Changing a minibinder against a polyketide cyclase

The target is a polyketide cyclase from Pelomonas aquatica.

Target sequence: MSDARTLATERLLPAPPKRVWQAFADPAQLARWWGPEGFTNEFETCDFREGGAWRSTMIGPDGARYANESRFGALLPRQRIVVDHVSPPRFVLTVTLEAEGGGTRVGWSQCFETAELRQALQAICIPANEQNLDRLARVLAAGAP

Starting binder: MSLKEKFREYYAKNSALAKFLKRMEAEAKEALKNSKDKKEKEEAIQDLQFAPMAMELFFFRFLRELRRRRRRRRR

Modelled complex:
Amino acid sequence: MSDARTLATERLLPAPPKRVWQAFADPAQLARWWGPEGFTNEFETCDFREGGAWRSTMIGPDGARYANESRFGALLPRQRIVVDHVSPPRFVLTVTLEAEGGGTRVGWSQCFETAELRQALQAICIPANEQNLDRLARVLAAGAP
Amino acid sequence: MSLKEKFREYYAKNSALAKFLKRMEAEAKEALKNSKDKKEKEEAIQDLQFAPMAMELFFFRFLRELRRRRRRRRR
Repeated sequence: MSDARTLATERLLPAPPKRVWQAFADPAQLARWWGPEGFTNEFETCDFREGGAWRSTMIGPDGARYANESRFGALLPRQRIVVDHVSPPRFVLTVTLEAEGGGTRVGWSQCFETAELRQALQAICIPANEQNLDRLARVLAAGAP
Repeated sequence: MSLKEKFREYYAKNSALAKFLKRMEAEAKEALKNSKDKKEKEEAIQDLQFAPMAMELFFFRFLRELRRRRRRRRR
């Protein structure tokens, strides 16, 4: 039973939890895969620790620039990453990592402030979340940076 | 029909997103003109920066759906 405020998906990725964790924990790696397909990142700050600031600019395929601000929440090594997305749209992303058959089952749970916000934005966020996981999969397949 | 016109029709059919973005933009513009609260004005600026990003993401979804529909019509 899903929460009315939440968009959730999961993906079995062919890398162990330690490797998937590194793709988040290393800002150079995170910048390579974060966001919808076709977007690139410039990180001003990415302090990967509980309460750490994450400020960035996302650049769209045609060069348009979009400011983003987040703060890291709970960080349980190789298990859980929480991101509080504080610029619009406001949501909390919870990522879980569970070892499965030599790989990792990645849970991806995006919880909006209200059910109405989820309903309004799901048209763009559902495909964006799948694209983001596709990009993560490609970084993992290419090996460590 | 042009790609622009096709997208306009597609966007109009997604009334939840269209209504949300229109309301957000109107409220943000009102806040920039009239609010006495610095934080409210800062949030309005962020909302106006988000709106074009949301439209760009939705345009990419439209392009993907257009390509899928074309493939489904092939015989």

All structures and effects on binding described here come from computation, and none has been measured.

The first mutant, Ala54Leu + Phe58Pro in the binder, makes the modelled interaction far weaker. Phe58 originally rests against target Ala123 and Ile124, and Ala54 grazes that isoleucine. Proline removes the aromatic ring and may distort the binder's third helix, but the mutant cannot be placed reliably, so its contacts are unknown. The starting sequence remains the working design.

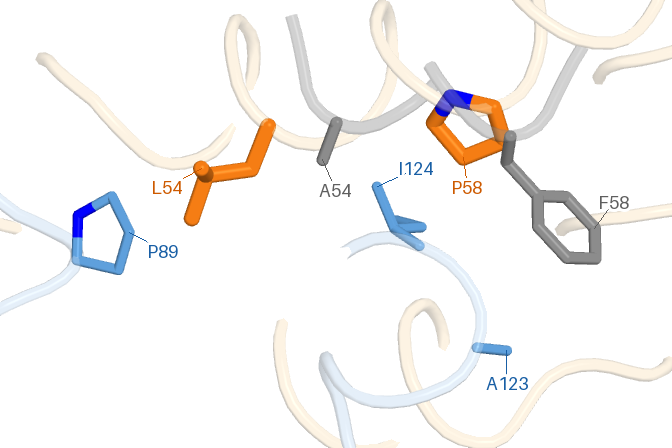
Phe58Pro and Ala54Leu near target Pro89, Ala123 and Ile124, with old side chains gray, new ones orange and target residues blue. Each close-up shows one of several predicted models, with close polar atoms joined by dashes; the text counts only contacts that most of the models share.

With Asn14Pro + Phe50Val, the modelled interaction is again much weaker, and no dependable complex emerges. Asn14, in a loop, only brushes target Ala123, whereas Phe50 covers target Pro88, Pro89 and Leu121. Valine may be too small for that nonpolar patch, though proline could also disturb the loop.

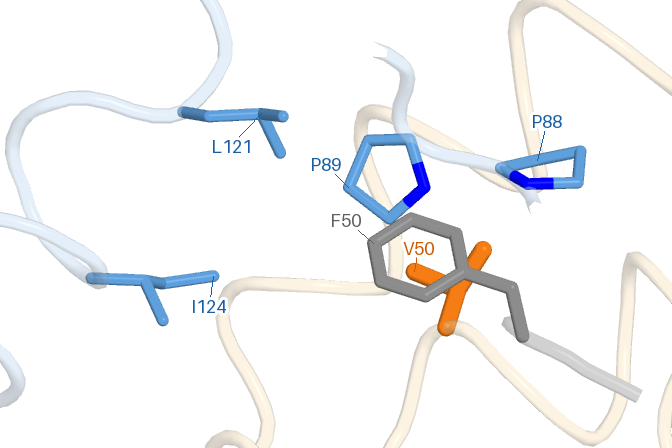
Phe50Val beside target Pro88, Pro89, Leu121 and Ile124.

Phe20Asp + Phe60Leu + Arg61Leu weakens the modelled interaction sharply. In the working design, Phe20 lies against target Leu117, Ala120 and Leu121, Phe60 meets target Pro61, and Arg61 hydrogen-bonds to the backbone of target Ala123. Putting a charge among leucines is plausibly costly, but the mutant's placement is too uncertain to confirm this.

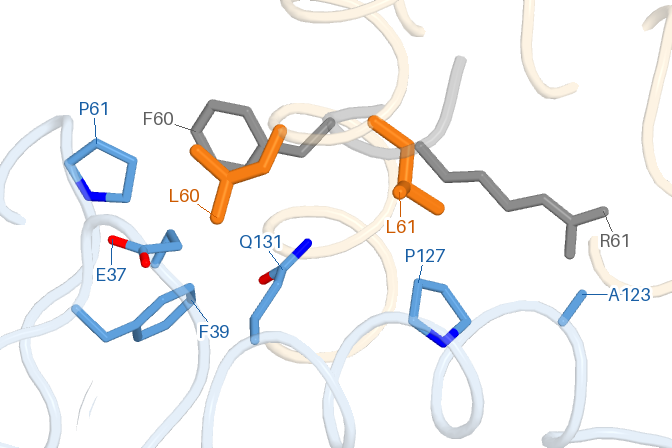
Arg61Leu and Phe60Leu with target Phe39, Pro61, Ala123 and Pro127.

Leu17Gln + Leu57Phe gives a far weaker modelled interaction, with no trustworthy bound structure. Leu17 skims target Ala120, Leu121 and Ile124, while Leu57 nestles against target Pro36, Phe39 and Ile124. Added polarity at the first site or added bulk at the second could be responsible.

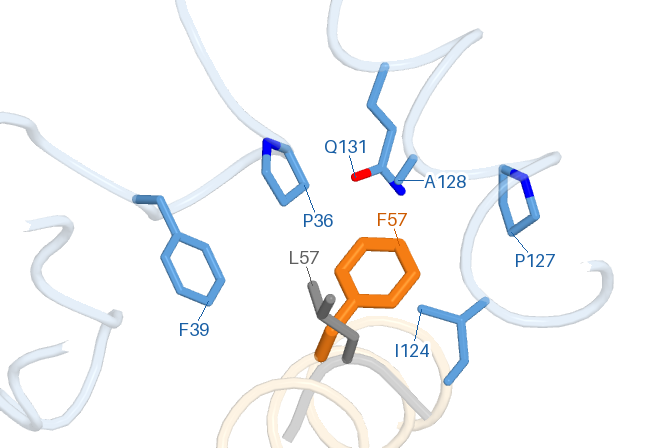
Leu57Phe among target Pro36, Phe39, Ile124 and Pro127.

For Ala16Phe + Met53Leu + Glu56Val, the modelled interaction is much weaker and the binding geometry unresolved. Ala16 sits at the interface's edge, but Met53 lies across target Phe39, Met58 and Tyr66, and Glu56 hydrogen-bonds to that tyrosine. Valine's side chain cannot make this bond, and branched leucine may fit less well than flexible methionine.

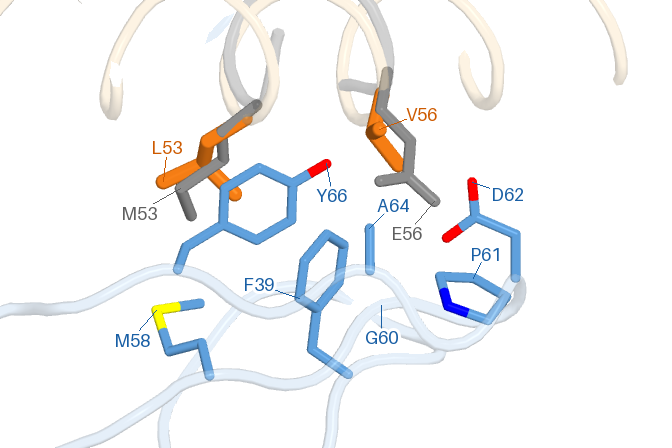
Met53Leu and Glu56Val near target Phe39, Met58, Asp62 and Tyr66.

Asn14Leu + Leu17Ser + Glu56Gln also greatly weakens the modelled interaction. Glutamine should relieve repulsion between binder Glu56 and target Asp62, yet no reliable complex results. The other two positions touch the target only lightly, so the contacts offer no clear explanation.

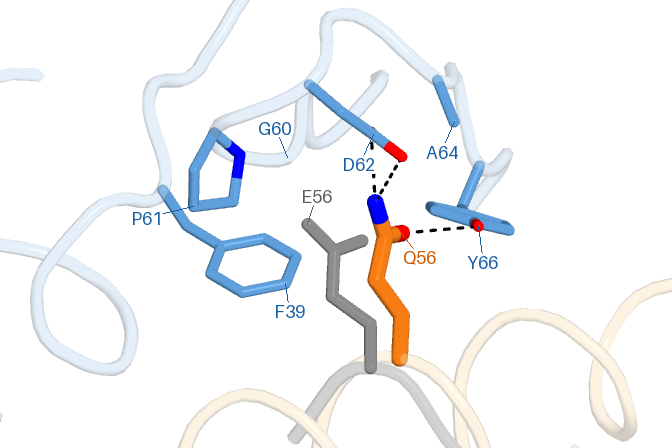
Glu56Gln beside target Phe39, Asp62 and Tyr66.

Leu57Phe + Phe60Tyr + Arg64Tyr makes the modelled interaction weaker. The tyrosines keep much the same contacts as their predecessors. Phe57 still meets target Pro36 and Phe39 but trades target Ile124 for target Met58, which binder Met53 stops touching. Both mutants containing Phe57 fare worse, suggesting that its ring crowds this site.

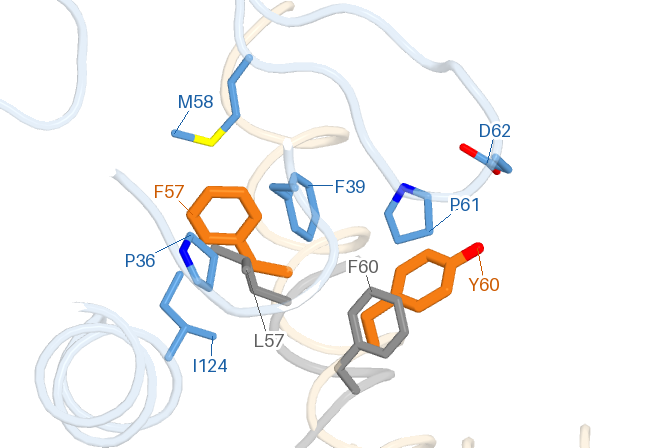
Leu57Phe and Phe60Tyr with target Pro36, Phe39, Met58, Pro61 and Ile124.

Gln46Trp + Gln49Asn + Leu57Ile makes the modelled interaction stronger. Where Gln46 meets only target Pro88, the broad tryptophan ring also reaches target Ala67 and Ser87. Asn49 turns a glancing contact with target Tyr66 and Ala67 into close packing and hydrogen-bonds to that alanine's backbone. Ile57 keeps leucine's partners. Nearby, binder Pro52 gains contact with target Tyr66, and binder Glu56 with target Phe39 and Gly60. The third helix seems to sit more snugly, although no single change can be credited. All three enter the working design.

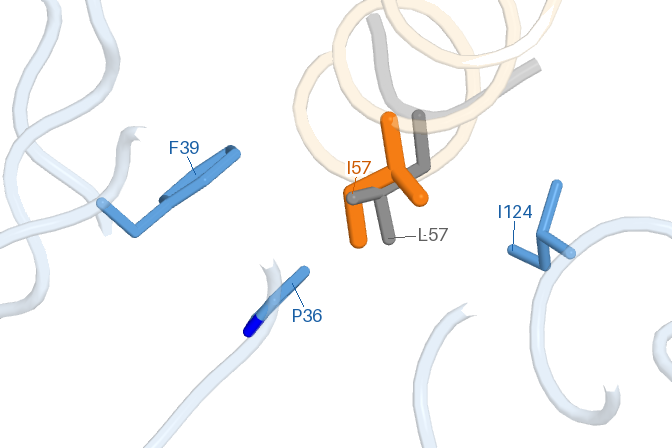
Leu57Ile among target Pro36, Phe39 and Ile124.

With Leu17Phe + Arg61Asp, the modelled interaction grows stronger again. Phe17, on the second helix, presses against target Leu121, Ala123 and Ile124, a nonpolar surface that leucine only skims. Asp61 exchanges arginine's hydrogen bond to the backbone of target Ala123 for one to target Gln131. Fuller packing, the new bond or both may contribute, and both changes are carried forward.

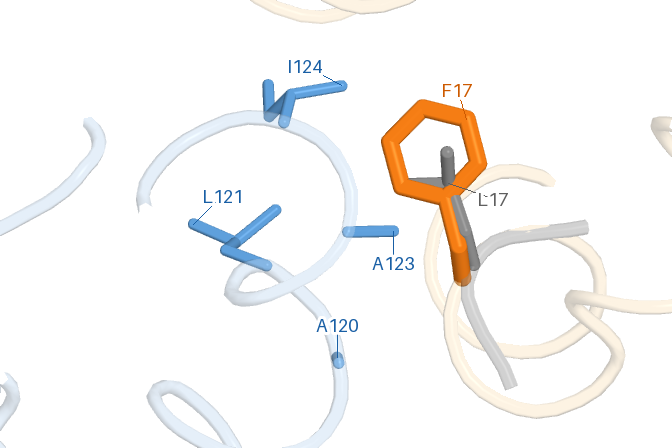
Leu17Phe beside target Ala120, Leu121, Ala123 and Ile124.

Ala16Leu + Glu56His + Phe60Asn leaves the modelled interaction about the same. Leu16 stays peripheral. His56 preserves glutamate's packing and its hydrogen bond to target Tyr66, while losing both the repulsion from target Asp62 and a bond to its backbone. Asn60 leaves target Pro61 to touch target Phe39 and bond to the backbone of target Glu37. These trades may cancel, and none is kept.

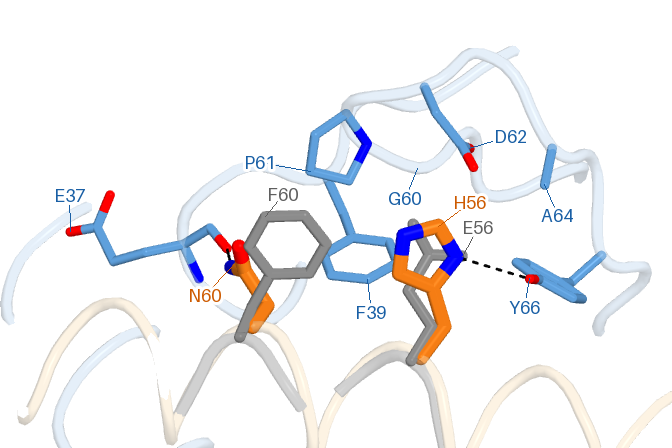
Glu56His and Phe60Asn near target Glu37, Phe39, Pro61, Asp62 and Tyr66.

After Phe20His + Pro52Gly + Met53Gln, the modelled interaction is essentially unchanged. His20 retains target Ala120 but loses the neighboring leucines. Gly52 replaces proline's packing against target Tyr66 with a hydrogen bond from its own backbone. Gln53 gives up target Phe39 and Met58 and bonds to target Asn68. New polar contacts may offset lost nonpolar ones, and the working design stands.

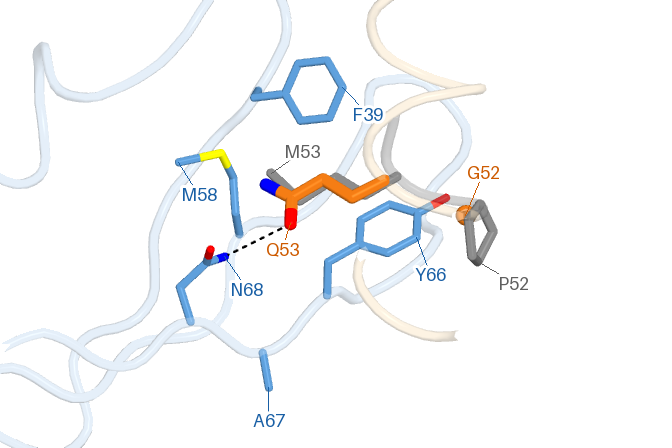
Met53Gln and Pro52Gly with target Phe39, Met58, Tyr66 and Asn68.

Met53Gln + Glu56His + Phe60Asn produces a far weaker modelled interaction and no credible placement, although each change has been tolerated in another combination. Binder Met53, Glu56 and Phe60 line one helical face, together covering target Phe39, Met58, Pro61 and Tyr66. Replacing all three may leave too little to anchor it.

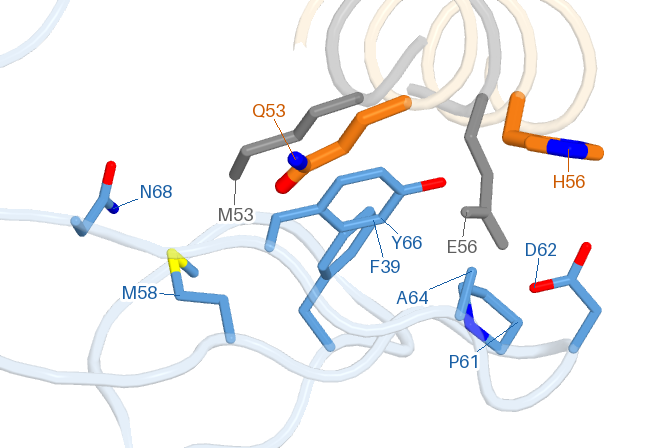
Glu56His and Met53Gln, laid onto the working design's pose, near target Phe39, Met58, Tyr66 and Asn68.

The mutant Ala16Leu + Phe20His holds the modelled interaction roughly level and is not adopted. Leucine, like alanine, only grazes target Gln119 and Ala120. His20 again loses target Leu117 and Leu121, suggesting that these contacts are dispensable here, perhaps because binder Phe17 also covers the latter.

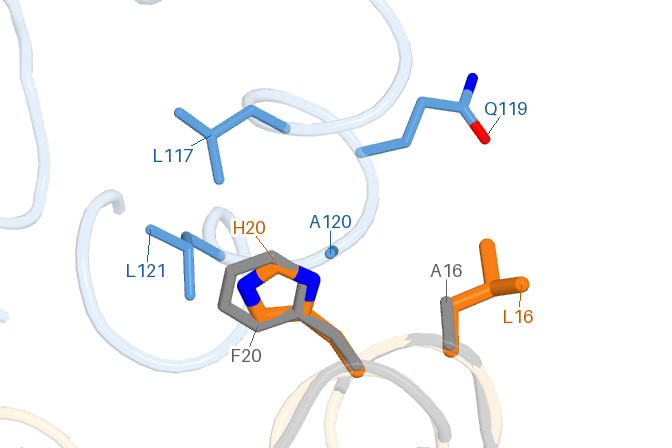
Phe20His and Ala16Leu beside target Leu117, Gln119, Ala120 and Leu121.

Under Phe20His + Met53Gln + Glu56His, the modelled interaction becomes much weaker, and the new contacts cannot be established. This is the second steep loss with Gln53 and His56 together. Binder Met53 and Glu56 both touch target Phe39 and Tyr66, so each may hold that patch when the other is replaced.

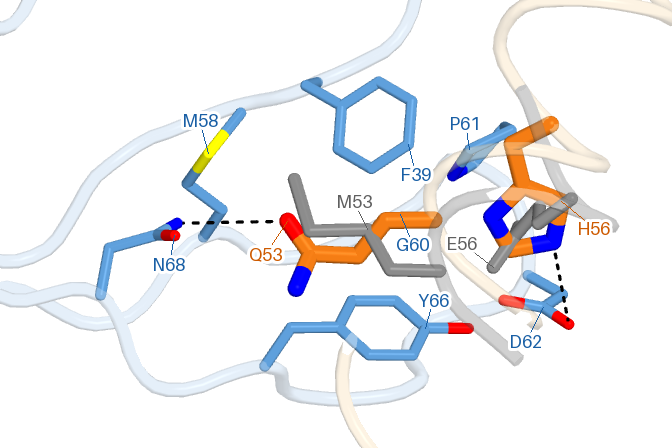
Glu56His and Met53Gln with target Phe39, Met58, Asp62 and Tyr66.

Lys13Glu + Met53Gln has little effect on the modelled interaction, and neither change is kept. Position 13 makes no lasting target contact with either side chain. Gln53 again swaps target Phe39 and Met58 for a hydrogen bond to target Asn68, apparently an even trade while binder Glu56 remains.

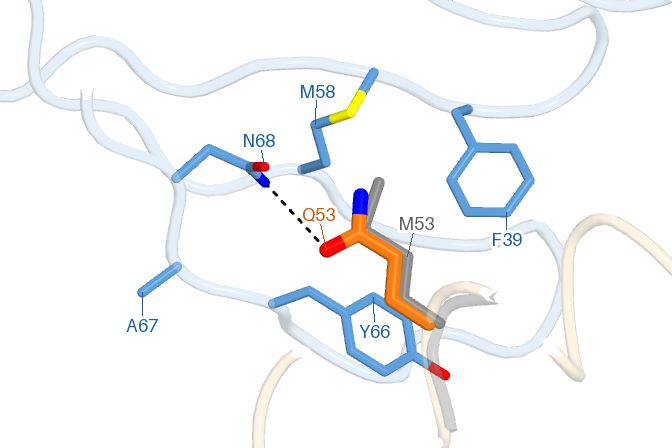
Met53Gln among target Phe39, Met58, Tyr66 and Asn68.

Phe20His + Glu42Ser + Glu56Asp weakens the modelled interaction. Position 42 has no steady hold on the target, and His20 shows the reduced packing tolerated earlier, which points tentatively to Asp56. This shorter acid still bonds to target Tyr66 but loses target Phe39, Gly60 and Pro61. It also stays near the negative charge of target Asp62 without bonding to its backbone.

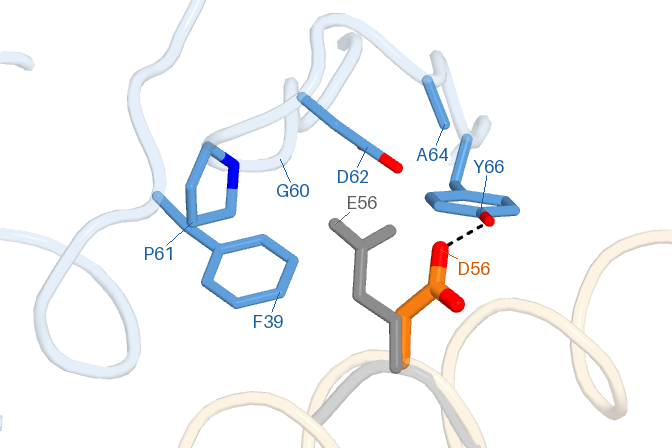
Glu56Asp beside target Phe39, Gly60, Pro61, Asp62 and Tyr66.

With Trp46Tyr + Ile57Arg, the modelled interaction is far weaker and the binder's position uncertain. Tyrosine offers less surface than tryptophan to target Ala67, Ser87 and Pro88. Arginine brings length and charge to nonpolar target Pro36, Phe39 and Ile124, which seems the likelier problem, though neither change is tested alone.

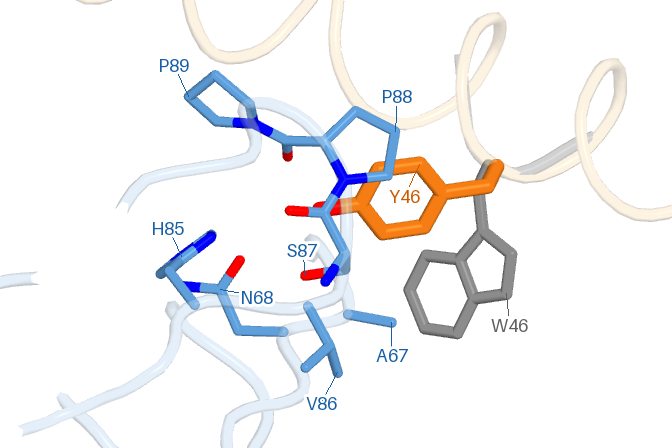
Trp46Tyr, laid onto the working design's pose, near target Ala67, Ser87 and Pro88.

The best design overall carries Leu17Phe + Gln46Trp + Gln49Asn + Leu57Ile + Arg61Asp. Its interface is confidently predicted, and its modelled interaction is far stronger than the starting binder's.

Final binder: MSLKEKFREYYAKNSAFAKFLKRMEAEAKEALKNSKDKKEKEEAIWDLNFAPMAMEIFFFDFLRELRRRRRRRRR

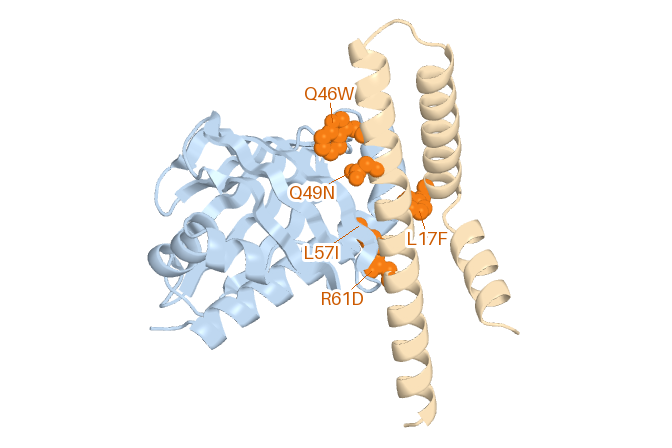
The final complex, with the target pale blue, the binder pale orange and side chains that differ from the start as orange spheres.

The predictions favor a binder that spreads aromatic rings over the target's nonpolar patches. Binder Phe17, Phe20 and Phe58 cover the target's helical surface from Leu117 to Ile124, with histidine tolerated at position 20, while binder Trp46 and Phe50 cover the loop around target Pro88. Position 57 appears to suit a medium-sized aliphatic side chain such as isoleucine, facing target Pro36, Phe39 and Ile124.

Around target Phe39 and Tyr66, the favored binder pair is Met53 and Glu56, long enough to combine packing with glutamate's hydrogen bonds. Short polar side chains, Asn49 and Asp61, add bonds to the backbone of target Ala67 and to target Gln131. Although every change was tested alongside others, the predictions argue against proline at binder position 58, a small residue at 50, an acid at 20, bulk or charge at 57, a shorter acid at 56, and glutamine at 53 paired with histidine at 56.